# Mutating a nanobody against ribose-5-phosphate isomerase

The starting design is a 125-residue nanobody set against a ribose-5-phosphate isomerase from the Patescibacteria group, or possibly one domain of that enzyme. Every structure and effect described here comes from computation, and none from experiment.

The target sequence: MKIYLASDHGGYYLKEEIKNHLKNQGHDVSDFGNTIFDPNDDYTSFVLPLAQKVAKDKRTLGVIFGRSGNGEVIAANKVKDIRAALCLSEKMARRAREHNNANILSLGAEYISPTSAKKIVTAFLKTSFSSAIRHKRRVKAISAYESSHS

The starting nanobody: EVQLVESGGGLVEAGGSLRLSCVASGLTDDILIMAWFRQVPGQEREFVSHIYWVVGTTYYADSVKGRFTISRDNAKNAMYLQMNELKPDDTAVYYCAAKKPGSGGNPDAGYYDFWGQGTQVTVSS

Structure prediction before any mutation:
Amino acid sequence: MKIYLASDHGGYYLKEEIKNHLKNQGHDVSDFGNTIFDPNDDYTSFVLPLAQKVAKDKRTLGVIFGRSGNGEVIAANKVKDIRAALCLSEKMARRAREHNNANILSLGAEYISPTSAKKIVTAFLKTSFSSAIRHKRRVKAISAYESSHS
Amino acid sequence: EVQLVESGGGLVEAGGSLRLSCVASGLTDDILIMAWFRQVPGQEREFVSHIYWVVGTTYYADSVKGRFTISRDNAKNAMYLQMNELKPDDTAVYYCAAKKPGSGGNPDAGYYDFWGQGTQVTVSS
Repeated sequence: MKIYLASDHGGYYLKEEIKNHLKNQGHDVSDFGNTIFDPNDDYTSFVLPLAQKVAKDKRTLGVIFGRSGNGEVIAANKVKDIRAALCLSEKMARRAREHNNANILSLGAEYISPTSAKKIVTAFLKTSFSSAIRHKRRVKAISAYESSHS
Repeated sequence: EVQLVESGGGLVEAGGSLRLSCVASGLTDDILIMAWFRQVPGQEREFVSHIYWVVGTTYYADSVKGRFTISRDNAKNAMYLQMNELKPDDTAVYYCAAKKPGSGGNPDAGYYDFWGQGTQVTVSS
């Protein structure tokens, strides 16, 4: 499993903590930036390339970080085949995976501690899509709408 | 890997213009940033300009702001540097550089993963 990370300055320090945590656990991690703290950066510069890469490879997941996490999740969801979820708890992360086949997790540094973020990311990465018929149907409906509307 | 090839350098009189090109080939699908650096013999490479590849946001060193314009053509995997109002102090070898995902430091020369061979720009007075 390859894991892609991205943040603007608002999520920078949380991303760096989670990057180190995941590397220490032996995960294959690639940082889409920003890899420096830059108070003038724009999250779209990093989130959109990450989302494009996740969309191309089903064996990948993304974790994106911001101040609230809302701008990042909105931007990621504009990319075809991306299902990005803003999660504030382990349960939200499990549900996003189990029920919605989310492929990008958004975290808001303003709302969660690094300790909580580690637990949320772990839950997101460990949980599989349930593939229940009702969940597959709903995910497929989103994809179908996306394909026929631009 | 990524291969970068610069072109467009040459000799020009002060006040003149040149346009540099850099074409990227190989595994280019996740290029994050492309940049121009320049180097005078005996000195370290100096940042000139960069462009975020997907969204097109640009940044310039103070010494070239207002005179140089960076641009890109994603379909051709090409980056350009339009250099206007050239001064003798702009004389240098100009290098194209690219950043892909991974660890990195400051946005100086050590930040970039791939480099071209350089193209000479000489501005006469």

Residues are numbered sequentially along each chain, without an antibody numbering scheme. In the nanobody's CDR1, Asp29 and Asp30 form salt bridges with target Lys53, while Leu32 rests on target Phe32 and Pro49. CDR2 lies along a target helix, with Tyr52 against Ser45 and Phe46, Val54 against Pro49 and Gln52, and Val55 against Thr44, Ser45 and Leu48. In CDR3, Gly102 makes a backbone-to-backbone hydrogen bond with Asp31 on a target strand, and Pro101 and Pro107 meet the target's loop residues Phe32 and Ile36, respectively.

Each mutant is compared with the parent sequence, meaning the best design up to that point. All mutations are in the nanobody.

1. What does an aromatic residue do in place of a CDR3 proline? Pro107→Tyr is predicted to weaken binding. The proline sits against target Ile36, whereas the mutant has no reliable placement on the target. Tyrosine is larger and frees the backbone that proline restrains, so a change in loop shape may be responsible.

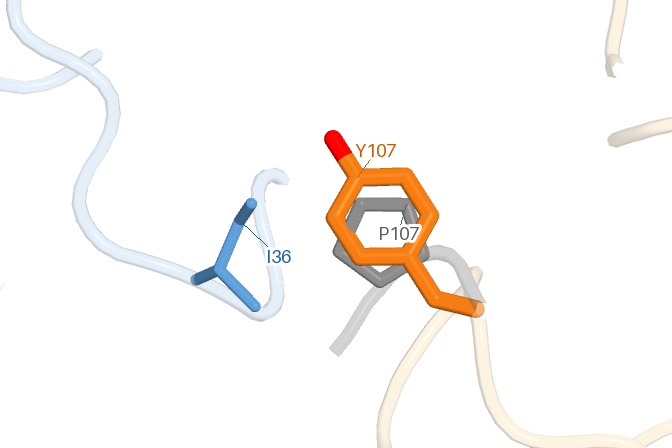
Pro107→Tyr beside target Ile36, with the old side chain gray, the new one orange and the target's residues blue. In every panel, a dashed line is a polar contact in that particular model; some don't hold up in repeat predictions, and the text doesn't count them.

2. Does the serine at CDR3 position 103 matter? Ser103→Gly scores below the parent sequence. The serine has no consistent contact with the target, yet without it the binding mode becomes uncertain. Glycine adds flexibility, but the contacts do not explain the result.

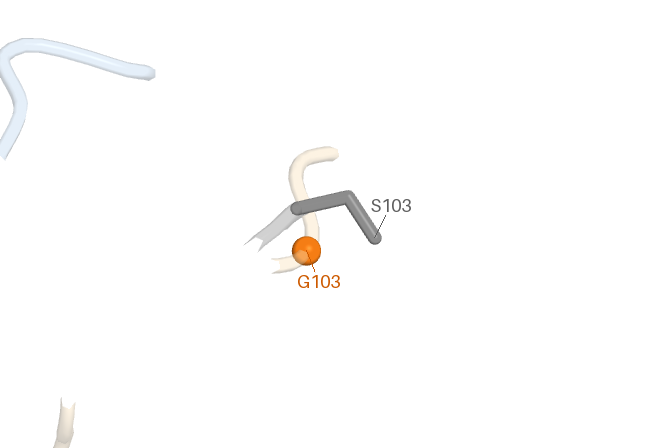
Ser103→Gly, with no target residue close enough to be drawn.

3. What about a polar swap at the edge of CDR2? For Thr57→Asn, the predicted effect is negative. Thr57 only grazes target Ser45, and the mutant cannot be placed with confidence. So faint a contact explains little, though threonine's branched side chain might help support the loop.

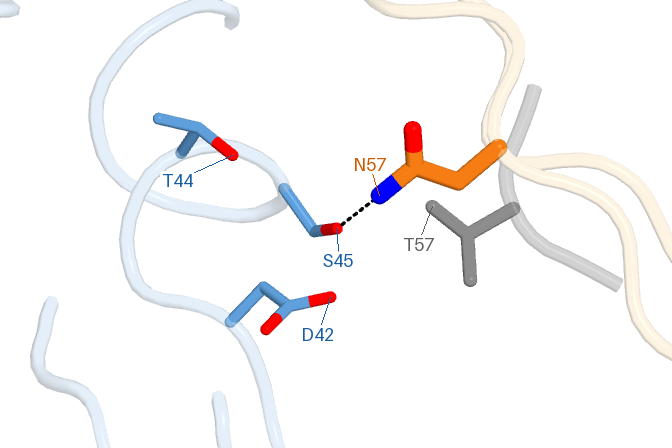
Thr57→Asn near target Asp42, Thr44 and Ser45.

4. How does a hydroxyl fare against the target helix? Val55→Ser is predicted to weaken binding. Valine nestles against target Thr44, Ser45 and Leu48, while the serine mutant finds no dependable pose. Being smaller and polar, serine probably covers this surface less well. The starting design remains the parent sequence.

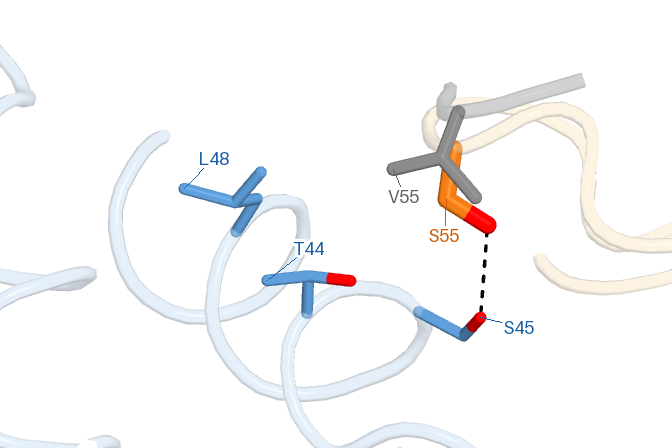
Val55→Ser with target Thr44, Ser45 and Leu48.

5. What happens when all three CDRs change together? The mutant carrying Ile33→Val, Tyr59→His, Gly105→Gln and Asn106→Val scores above the parent sequence and replaces it. Gly105 brushes target Thr35 and Ile36 beforehand, but none of the new residues holds a steady contact. The gain is presumably indirect and cannot be assigned to any one mutation. In the new model, the nanobody's Tyr111 hydrogen-bonds to target Asn34 and leans on Ile36, which Pro107 no longer consistently touches.

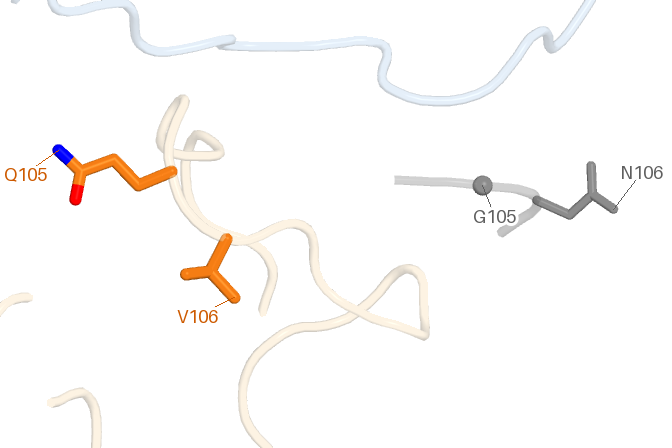
Gly105→Gln and Asn106→Val, with the old binder laid onto the new pose and no target residue close enough to be drawn.

6. How does the interface respond to several new contact residues? Together, Asp29→Tyr, Val54→Ile, Val55→Ser and Gly102→Lys are predicted to weaken binding greatly. In the parent sequence, Asp29 pairs with target Lys53, Val54 touches Pro49, Val55 touches Thr44 and Ser45, and Gly102 bonds to the Asp31 backbone. The mutant has no well-defined pose. It removes a salt-bridging charge and repeats the unfavorable Val55→Ser, but the blame cannot be apportioned.

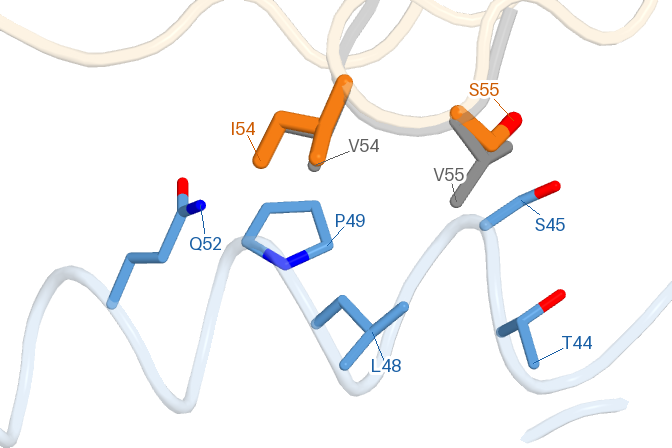
Val55→Ser and Val54→Ile laid onto the earlier pose, with target Thr44, Ser45, Leu48, Pro49 and Gln52.

7. And a combination centered on CDR3? With Val55→Leu, Lys99→Phe, Gly102→Asp and Tyr111→His, the predicted effect is strongly negative. No trustworthy pose remains to compare with the parent's, where Val55 meets the target helix, Lys99 skims Thr35, Gly102 bonds to Asp31, and Tyr111 engages Asn34 and Ile36. An aspartate placed next to target Asp31 could be repelled, although any of these mutations may contribute.

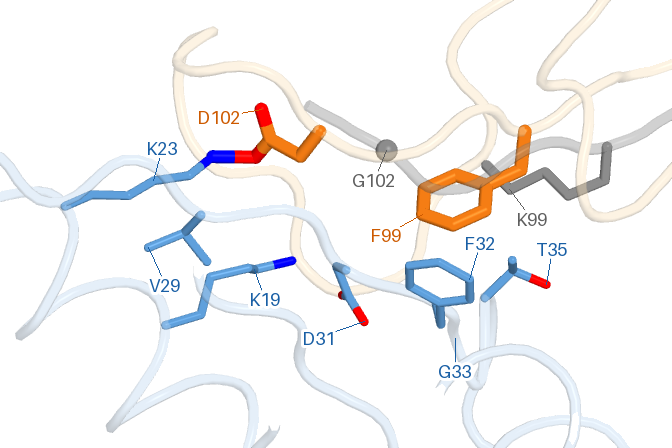
Gly102→Asp and Lys99→Phe, with nearby target residues including Asp31, Phe32 and Thr35.

8. What does an aliphatic side chain do at position 111? Tyr111→Leu scores far below the parent sequence. Tyrosine both hydrogen-bonds to target Asn34 and lies against Ile36, and the leucine mutant cannot be reliably positioned. Leucine keeps the hydrophobic character but has neither ring nor hydroxyl, suggesting that this loop needs more than a greasy partner.

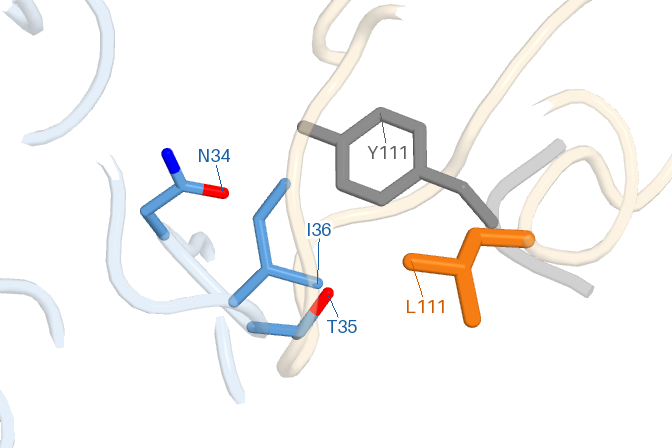
Tyr111→Leu laid onto the earlier pose, with target Asn34, Thr35 and Ile36.

9. How does tyrosine at position 107 behave in the current parent sequence? Here Pro107→Tyr is predicted to weaken binding sharply, again leaving the pose uncertain. The proline now has no steady target contact to lose. Both results would fit a role in shaping CDR3, or simply a lack of room for tyrosine.

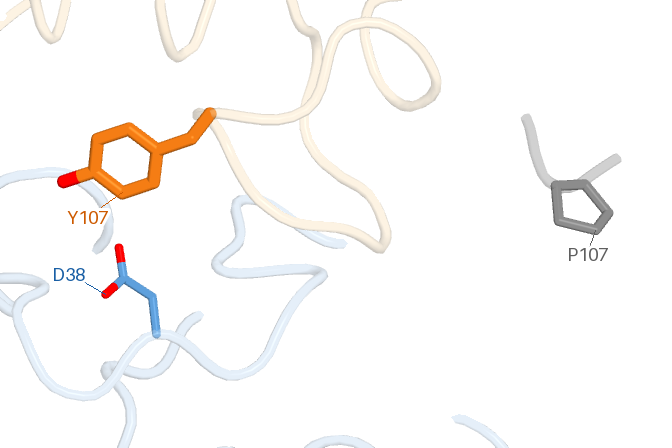
Pro107→Tyr laid onto the earlier pose, near target Asp38.

10. What does a longer side chain do at CDR2 position 54? Val54→Leu scores below the parent sequence. Where valine touches target Pro49, leucine also reaches Leu48 and Gln52, but the nanobody's neighboring Val55 loses its contact with Thr44. The extra bulk may nudge the loop out of place, so touching more of the target does not guarantee a better design.

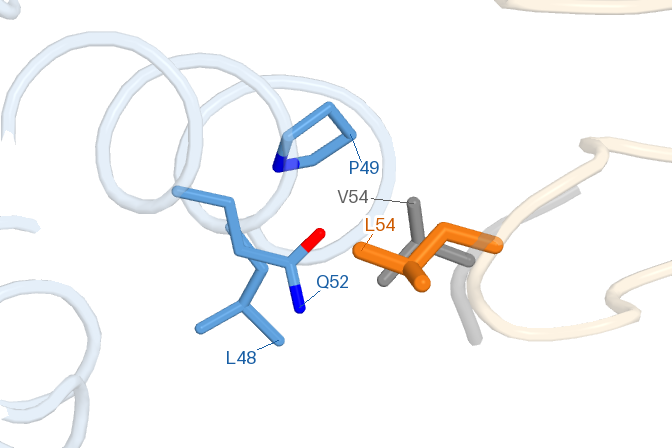
Val54→Leu with target Leu48, Pro49 and Gln52.

11. What if position 101 carries a positive charge? The predicted effect of Pro101→Arg is strongly negative. Proline lies against the ring of target Phe32, while the arginine mutant has no convincing pose. A long, charged side chain likely suits this nonpolar spot poorly, and losing proline's rigidity could disturb the adjacent backbone bond from Gly102 to target Asp31.

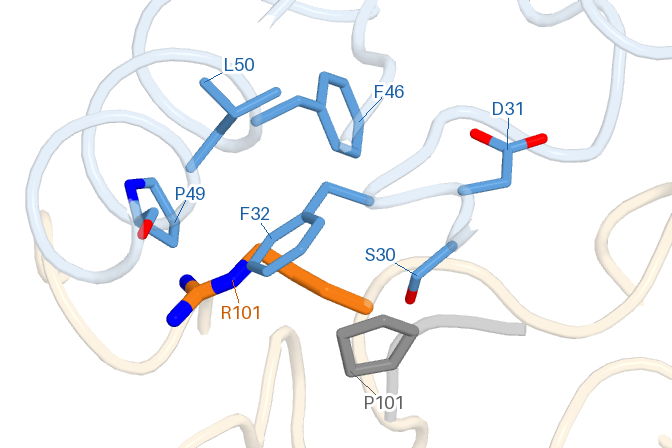
Pro101→Arg laid onto the earlier pose, with target residues including Asp31, Phe32, Phe46 and Pro49.

12. How does a larger aromatic ring fare in CDR2? Tyr52→Trp is predicted to strengthen binding. Tryptophan keeps tyrosine's partners, target Ser45 and Phe46, although the nanobody's Val55 gives up its contact with Ser45. The broader indole ring plausibly covers this part of the helix more fully. This mutant becomes the parent sequence.

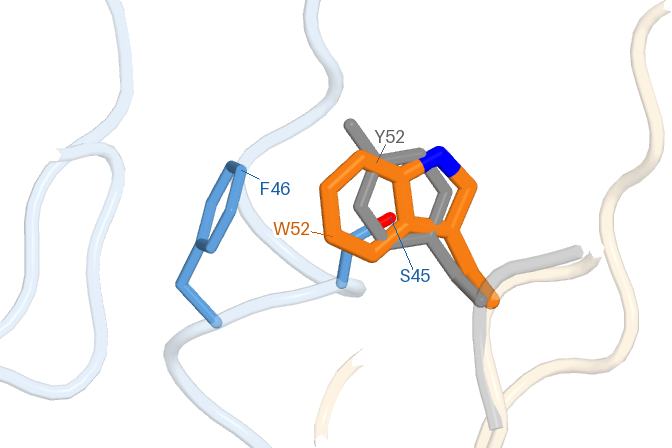
Tyr52→Trp against target Ser45 and Phe46.

13. What does a small polar residue do at CDR3 position 106? Val106→Ser scores above the parent sequence and is carried forward. Neither residue touches the target consistently, but the nanobody's Lys99 gains a hydrogen bond to target Thr35. Serine may let the loop settle in a way that brings the lysine into position.

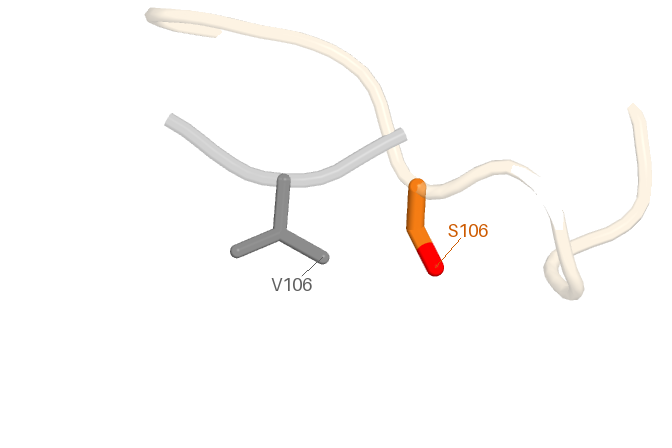
Val106→Ser, with the old binder laid onto the new pose and no target residue close enough to be drawn.

14. With Ser106 in place, what does returning to tyrosine at position 52 do? Trp52→Tyr is predicted to weaken binding substantially. Tyrosine still meets target Ser45 and Phe46, but the bond from the nanobody's Lys99 to target Thr35 disappears. Tryptophan is thus favored in both backgrounds, perhaps because its larger ring seats the whole nanobody more securely.

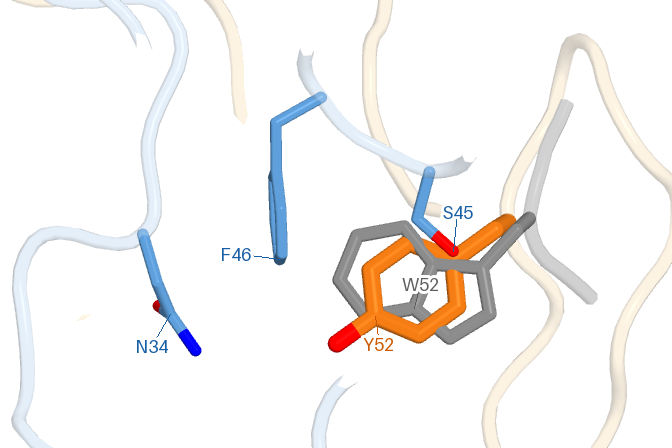
Trp52→Tyr with target Asn34, Ser45 and Phe46.

15. What happens with another acidic residue in CDR1? Leu32→Asp scores far below the parent sequence. The nanobody's leucine rests on target Phe32 and Pro49, whereas the mutant has no settled binding mode. Burying a carboxylate against these nonpolar rings would cost it its surrounding water and offer no charged partner in return.

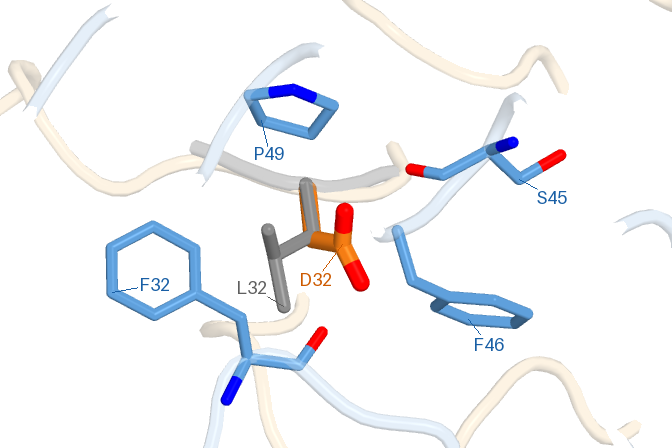
Leu32→Asp laid onto the earlier pose, with target Phe32, Ser45, Phe46 and Pro49.

16. How does tryptophan do at position 111? For Tyr111→Trp, the predicted effect is strongly negative. Tyrosine's hydrogen bond to target Asn34 and its contact with Ile36 give way to an uncertain pose. Tryptophan is aromatic, but it is bulkier and has its hydrogen-bond donor in a different place. Taken with the leucine result, this suggests that tyrosine's particular shape and hydroxyl matter.

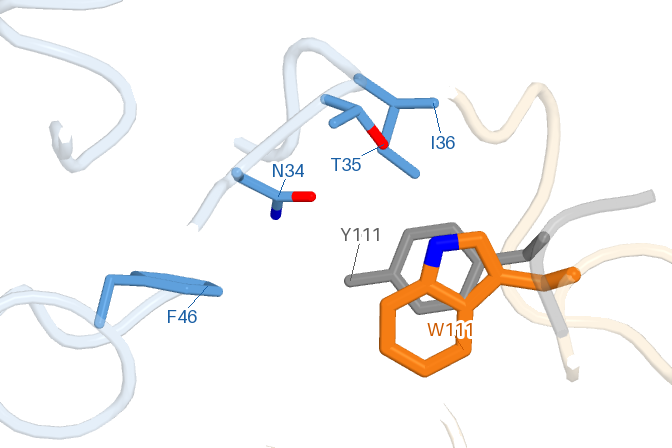
Tyr111→Trp with target Asn34, Thr35, Ile36 and Phe46.

17. What does glycine at position 103 do now that the surrounding loop has changed? Ser103→Gly is predicted to strengthen binding, and the mutation is kept. Ser103 has a backbone hydrogen bond to target Lys23 in this parent sequence. Gly103 instead lightly touches Thr35, and the nanobody's Gly104 gains a backbone hydrogen bond to that threonine. The same mutation scores below the starting design when made there, so the added flexibility seems useful only when the rest of the nanobody supports a suitable loop shape.

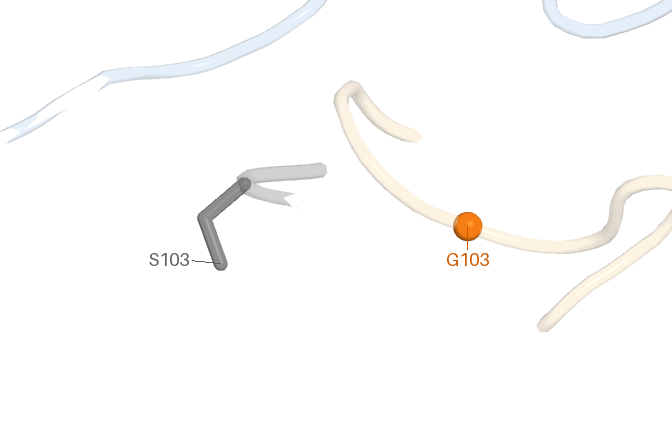
Ser103→Gly, with the old binder laid onto the new pose and no target residue close enough to be drawn.

That mutant is the best design overall. It scores far above the start and has a confidently predicted interface, carrying Ile33→Val, Tyr52→Trp, Tyr59→His, Ser103→Gly, Gly105→Gln and Asn106→Ser (by way of valine).

Its sequence: EVQLVESGGGLVEAGGSLRLSCVASGLTDDILVMAWFRQVPGQEREFVSHIWWVVGTTHYADSVKGRFTISRDNAKNAMYLQMNELKPDDTAVYYCAAKKPGGGQSPDAGYYDFWGQGTQVTVSS

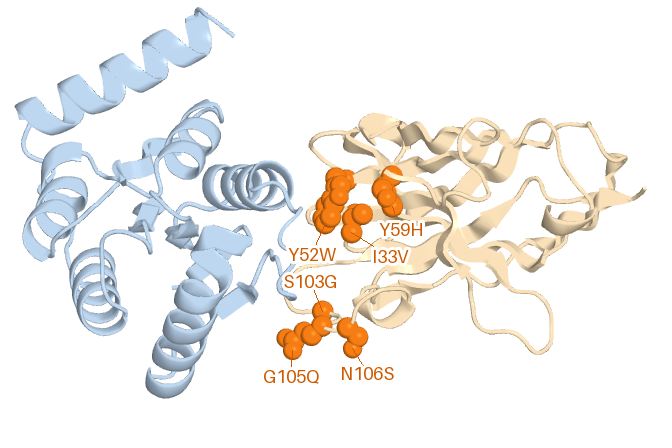
The whole final complex, with the target pale blue, the nanobody pale orange and the side chains that differ from the start as orange spheres.

So what does this target want from a binder? Along its helix, the predictions favor closely fitted hydrophobic side chains: tryptophan at nanobody position 52 against target Ser45 and Phe46, and compact valines at 54 and 55 against Pro49, Gln52 and Thr44. Target Phe32 is best served by the nonpolar Leu32 and Pro101. The nanobody's Asp29 and Asp30 keep their salt bridges to target Lys53, though neither is tested alone.

Along the target's strand and loop, the predictions favor well-placed hydrogen bonds, from Gly102 to target Asp31, from Lys99 and Gly104 to Thr35, and from Tyr111 to Asn34, with that tyrosine also covering Ile36. Serine at 106 and, in this setting, glycine at 103 appear to help CDR3 make the Thr35 bonds.

The predictions argue against charged residues at nanobody positions 32 and 101, leucine at 54, serine at 55, and leucine or tryptophan at 111. They also favor keeping Thr57 over asparagine and Pro107 over tyrosine, even though these residues have little or no target contact.